# Shaping a minibinder against a four-helix bundle

The target is a four-helix bundle protein from Chitinophagaceae. Its site combines the face of its C-terminal helix with a stretch near its N-terminus.

Target sequence: MEQTKPYKSFNDLEVWKAARLYKKAIYDLSITFPSTEKYRLEDQMIRASRSIGSNIAEGYGRYTYKDQLHFCIQARGSLFETVNHLIDAYDCKYIDKETLQNFKNQANEVEKLLNGYIAWLRTLTKS

Starting binder, 67 residues long: DEDEEGKTPEEREKERIVGYIVILLPQLGVDVTEGMVERLLGLSAEELRALLKVLERAVEEREAAAQ

The binder's first helix lies against target residues including Pro6, Tyr7 and Trp120, while its second reaches Ala119, Arg122, Thr123 and Lys126. Each step mutates the incumbent, the best binder so far, which is replaced only by a better one. All structures and effects here come from computation, with nothing measured in the laboratory.

## Gly19Ala and Glu38Val

What happens if the binder takes Gly19Ala in its first helix and Glu38Val in its second? The pair is predicted to impair binding, and the variant cannot be placed reliably. Gly19 made a backbone hydrogen bond to target Asn11, and Glu38 a salt bridge to target Lys126. Crowding by the new methyl group or loss of the charge could be responsible.

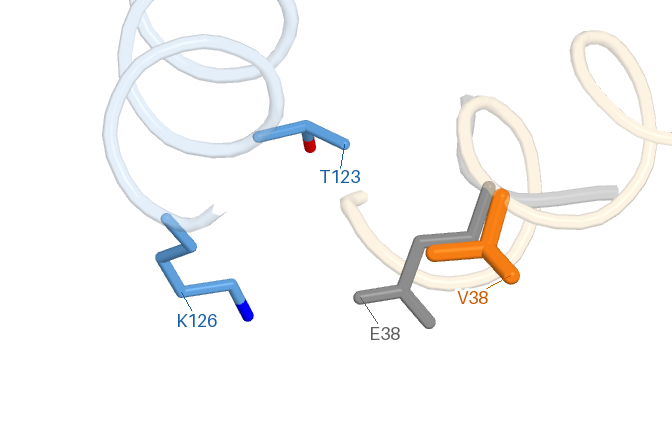
Glu38Val, overlaid on the earlier pose, with the old side chain gray, the new one orange, and target Thr123 and Lys126 blue. The close-ups each come from a single predicted structure, whose polar contacts are dashed; the text follows the consensus of the predictions, so the two can differ.

## Leu41Arg

How does the second helix take Leu41Arg? This mutation is predicted to impair binding. Leucine only grazed target Thr123 and Leu124, and the arginine variant has no dependable placement, so the contacts leave the cause open.

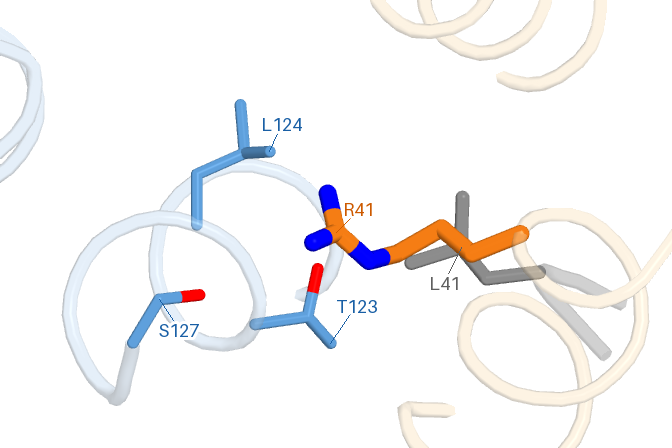
Leu41Arg beside target Thr123, Leu124 and Ser127.

## Glu15Tyr and Glu34Gly

What about exchanging a glutamate in each helix, with Glu15Tyr and Glu34Gly? Impaired binding is predicted, with an uncertain geometry. Glu15 rested against target Leu124, while Glu34 formed salt bridges with target Arg122 and Lys126. Glycine cannot make those bridges and tends to loosen helices, though the tyrosine may share the blame.

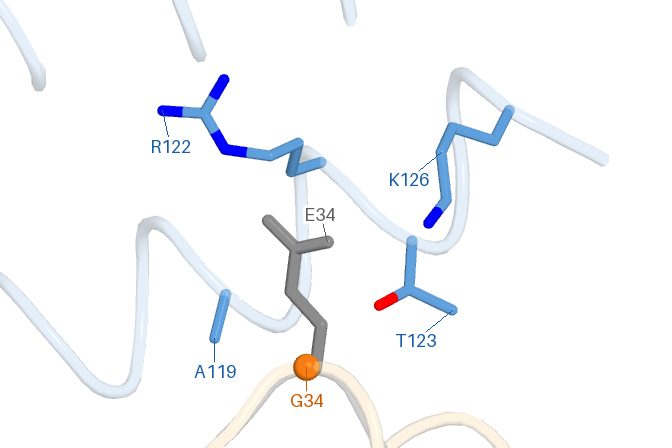
Glu34Gly, overlaid on the earlier pose, with target Ala119, Arg122, Thr123 and Lys126.

## Asp1Asn and Ile23Met

What follows from Asp1Asn at the binder's tip and Ile23Met in its first helix? Together they are predicted to improve binding, and both are carried forward. Position 1 has no lasting target contact either way. Ile23 touched target Asn11 and Glu14, whereas methionine reaches Glu14, Val15, Leu113 and Tyr117, suggesting that a flexible, unbranched chain suits this largely hydrophobic patch. Binder Lys7 also gains a hydrogen bond to target Ser127.

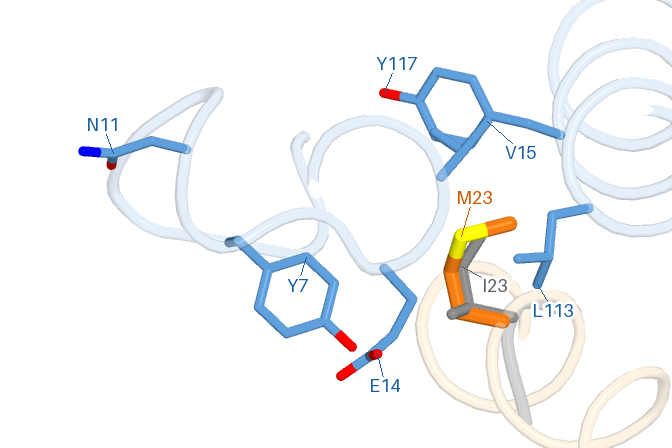
Ile23Met among target Asn11, Glu14, Val15, Leu113 and Tyr117.

## Glu38Lys

Does reversing a charge with Glu38Lys matter? Predicted binding is essentially unchanged, and the incumbent stays. Glu38 by now only brushes target Thr123 and Lys126, and lysine brushes just Thr123, so there seems little to lose.

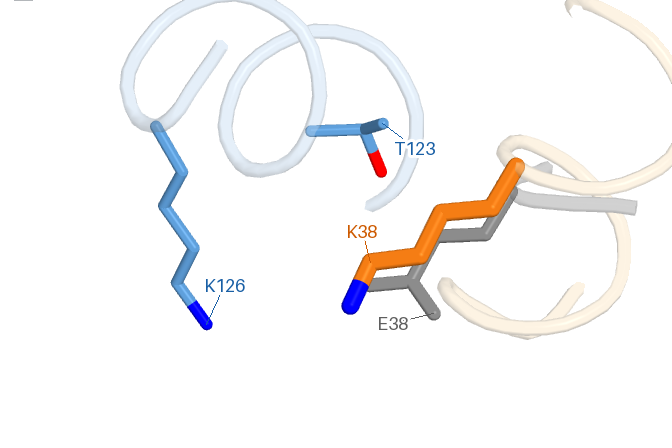
Glu38Lys near target Thr123 and Lys126.

## Tyr20His

What does a smaller ring, Tyr20His, do in the first helix? It is predicted to improve binding and joins the incumbent. Histidine keeps tyrosine's contacts with target Pro6 and Tyr7, including a hydrogen bond to the Pro6 backbone, and adds a hydrogen bond to Tyr7. Either that bond or the reduced bulk might help.

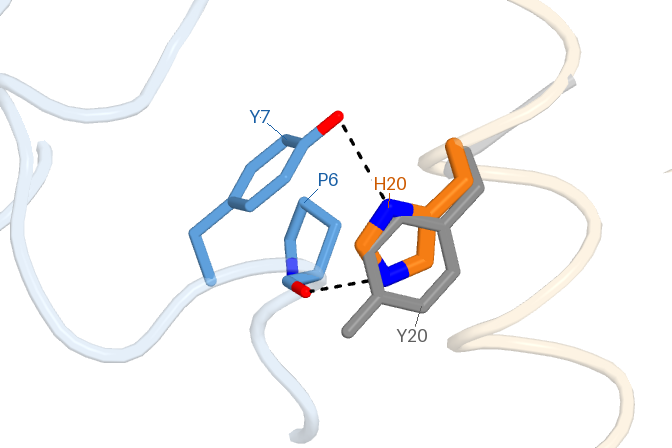
Tyr20His against target Pro6 and Tyr7.

## Glu4Phe and His20Phe

How do two phenylalanines, Glu4Phe and His20Phe, fare? They are predicted to impair binding. Phe20 still lies against target Pro6 and Tyr7, but is bulkier than histidine and makes neither hydrogen bond. In the binder's opening loop, position 4 loses its faint contact with target Met1. The two effects cannot be separated.

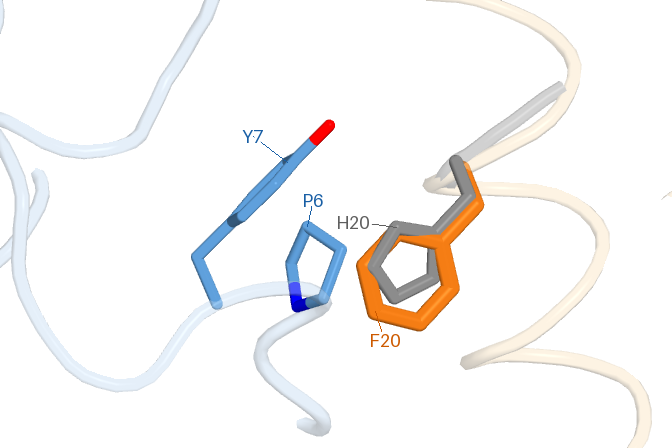
His20Phe against target Pro6 and Tyr7.

## Arg16Ser and Val37Met

What if Arg16Ser shortens one side chain while Val37Met lengthens another? The prediction is severely impaired binding, with no trustworthy arrangement of the complex. Arg16 leaned on target Thr4 and Pro6, and Val37 nestled against target Ala119, Trp120 and Thr123. Serine may fall short, methionine may not fit, or both.

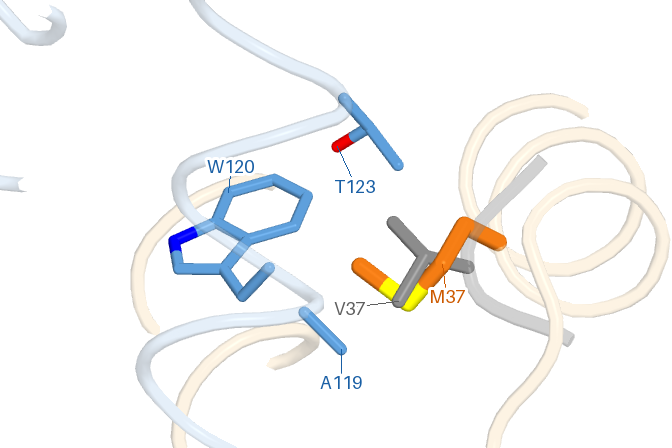
Val37Met with target Ala119, Trp120 and Thr123.

## Glu15His

What does Glu15His do alone? It is predicted to impair binding. Histidine retains contact with target Thr4 and Leu124 and the backbone hydrogen bond to Trp120, but loses glutamate's hydrogen bonds to target Thr4 and Tyr65, apparently with nothing to compensate.

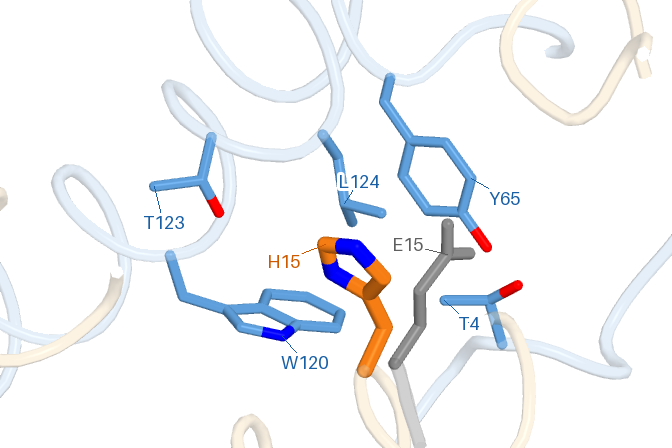
Glu15His among target Thr4, Tyr65, Trp120 and Leu124.

## Leu41Trp

How is a large ring, Leu41Trp, received at the interface's edge? Binding is predicted to be impaired. Tryptophan hydrogen-bonds to target Thr123 and meets Leu124, yet binder Glu34 loses contact with target Ala119. The new contacts may come at the expense of how the second helix sits.

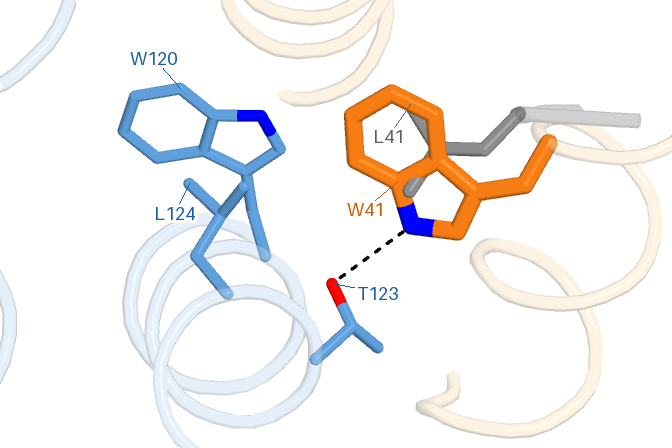
Leu41Trp beside target Trp120, Thr123 and Leu124.

## Glu15Gln and Gly19Glu

What if Glu15Gln and Gly19Glu move a negative charge one helical turn along? This is predicted to impair binding greatly. Gln15 lacks the hydrogen bonds to target Thr4, Tyr65 and Trp120. Glu19 pushes among target Tyr7, Tyr117 and Trp120, hydrogen-bonding to Tyr117, while binder His20, Val22 and Val37 each lose an interaction. A charge wedged between aromatic rings plausibly disturbs the fit, although neither mutation is tested alone.

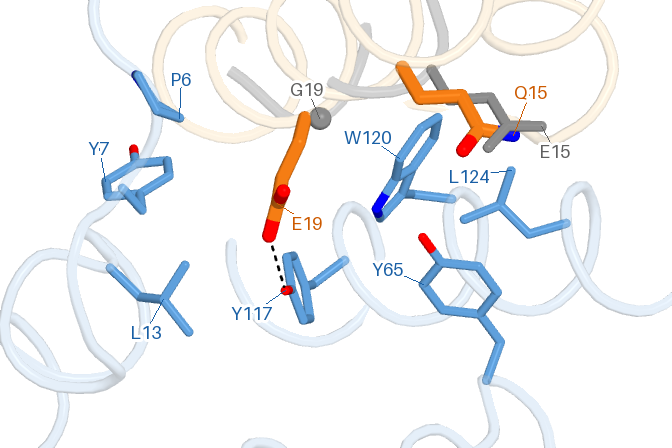
Glu15Gln and Gly19Glu with target Tyr7, Tyr65, Tyr117, Trp120 and Leu124.

## Met23Ile

What happens when Met23Ile restores the original residue? A large impairment of binding is predicted, and the binder's position becomes uncertain. This step isolates position 23, supporting the idea that methionine's reach to target Val15, Leu113 and Tyr117 anchors the first helix.

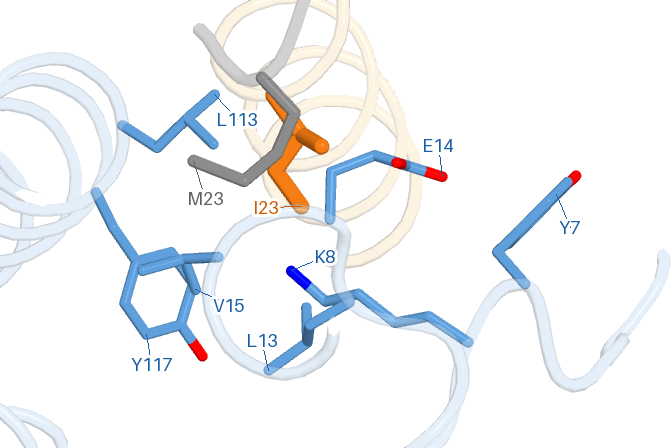
Met23Ile among target Glu14, Val15, Leu113 and Tyr117.

## Glu4Lys and Val18Ala

Where do Glu4Lys in the loop and Val18Ala in the first helix lead? They are predicted to impair binding sharply. Lys4 finds target Tyr63 and binder Met23 picks up target Leu13, but alanine scarcely reaches target Trp120, which valine covered. That lost hydrophobic contact is a likely, though unproven, cause.

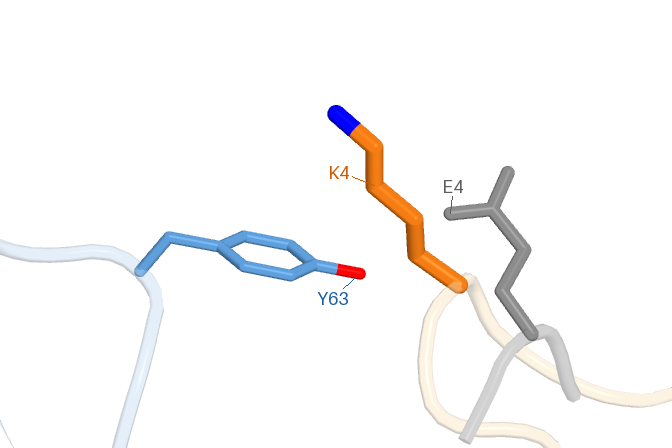
Glu4Lys near target Tyr63, with the old binder overlaid on the new pose.

## His20Val

What comes of removing the ring altogether with His20Val? Binding is predicted to improve, giving a new incumbent. Valine touches target Pro6 and Tyr7 without either hydrogen bond, and binder Val22 gains contact with target Tyr117. Those bonds are evidently dispensable, and compactness better explains the results with tyrosine, phenylalanine, histidine and valine.

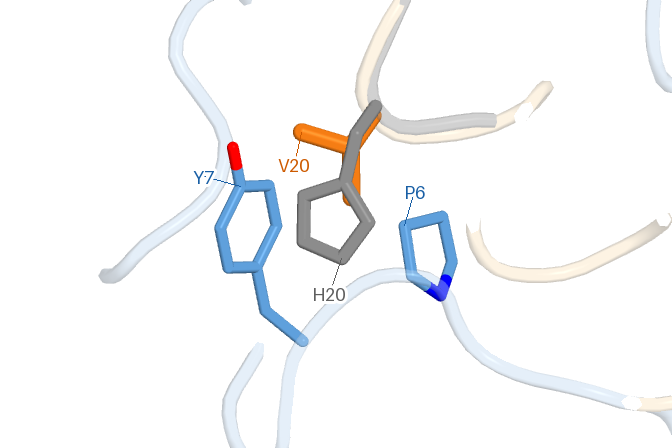
His20Val against target Pro6 and Tyr7.

## Met23Ile and Gln27Met

What if Met23Ile and Gln27Met shift the methionine along the helix? The combination is predicted to impair binding heavily. Ile23 contacts target Pro6, Tyr7, Glu14 and Tyr117 but misses Val15, while Met27 touches target Glu14 just as glutamine did. Binder Glu15 lets go of target Thr4, and binder Glu63 approaches the like-charged target Glu14. The earlier single reversion points to losing Met23 as the probable main cause.

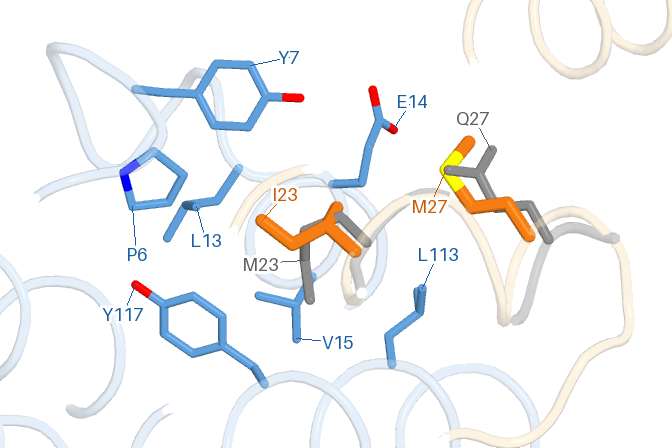
Met23Ile and Gln27Met with target Pro6, Tyr7, Glu14, Val15 and Tyr117.

## Glu2Lys and Glu15Ile

How does the binder respond to Glu2Lys with Glu15Ile? The pair is predicted to improve binding, and both are kept. Position 2 has no stable target contact before or after. Ile15 gives up the hydrogen bonds to target Thr4 and Tyr65 but, unlike histidine, adds packing against Trp120, which may repay the loss. Elsewhere, binder Glu5 meets target Gln3 and binder Glu38 regains its bridge to target Lys126, while binder Arg12 loses a hydrogen bond to target Thr4.

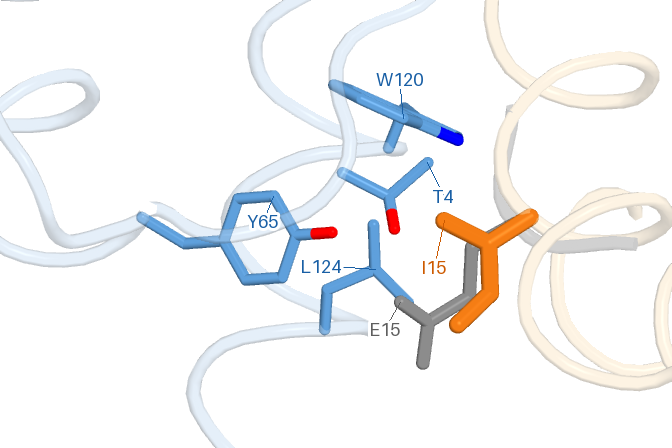
Glu15Ile among target Thr4, Tyr65, Trp120 and Leu124.

## Pro26Gln

What does Pro26Gln do to the first helix? It is predicted to impair binding strongly, leaving no credible docking geometry. Proline sat against target Lys112 and Leu113. Its compact ring, or the bend it can give a helix, may be needed there.

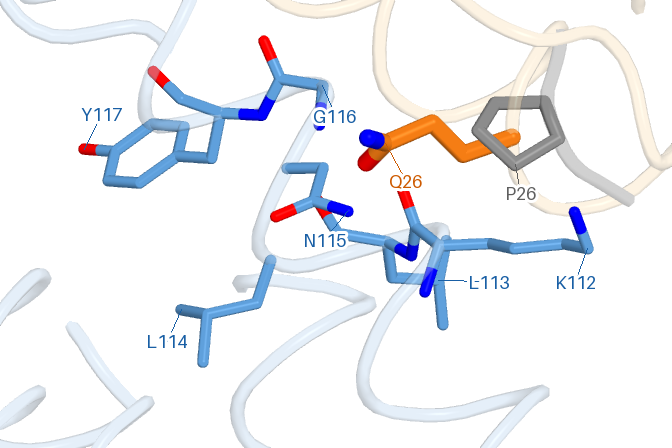
Pro26Gln, overlaid on the earlier pose, with target Lys112, Leu113, Gly116 and Tyr117.

## What this target wants

The best design carries Asp1Asn, Glu2Lys, Glu15Ile, Tyr20Val and Ile23Met, and is predicted to bind far better than the start.

Final sequence: NKDEEGKTPEEREKIRIVGVIVMLLPQLGVDVTEGMVERLLGLSAEELRALLKVLERAVEEREAAAQ

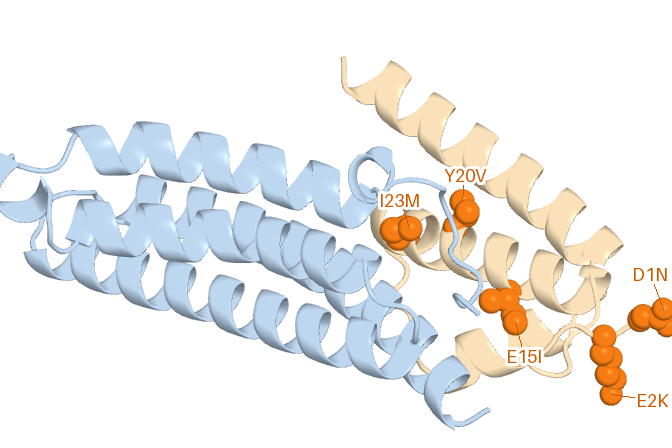
The final complex, with the target pale blue, the binder pale orange and the side chains that differ from the start as orange spheres.

The predictions favor a largely hydrophobic face on the binder's first helix. The clearest preferences are for Met23 reaching target Val15 and Tyr117, a compact Val20 against target Pro6 and Tyr7, and Pro26 beside target Lys112 and Leu113. Paired mutations suggest, less firmly, keeping aliphatic Ile15, Val18 and Val37 around target Trp120, a tiny Gly19, Arg16 along the target's N-terminal loop, and an acidic Glu34 facing target Arg122 and Lys126.

They disfavor isoleucine at binder position 23, histidine at 15, large rings at 20, and arginine or tryptophan at 41. Overall, they appear to reward side chains that fit this surface more than additional hydrogen bonds.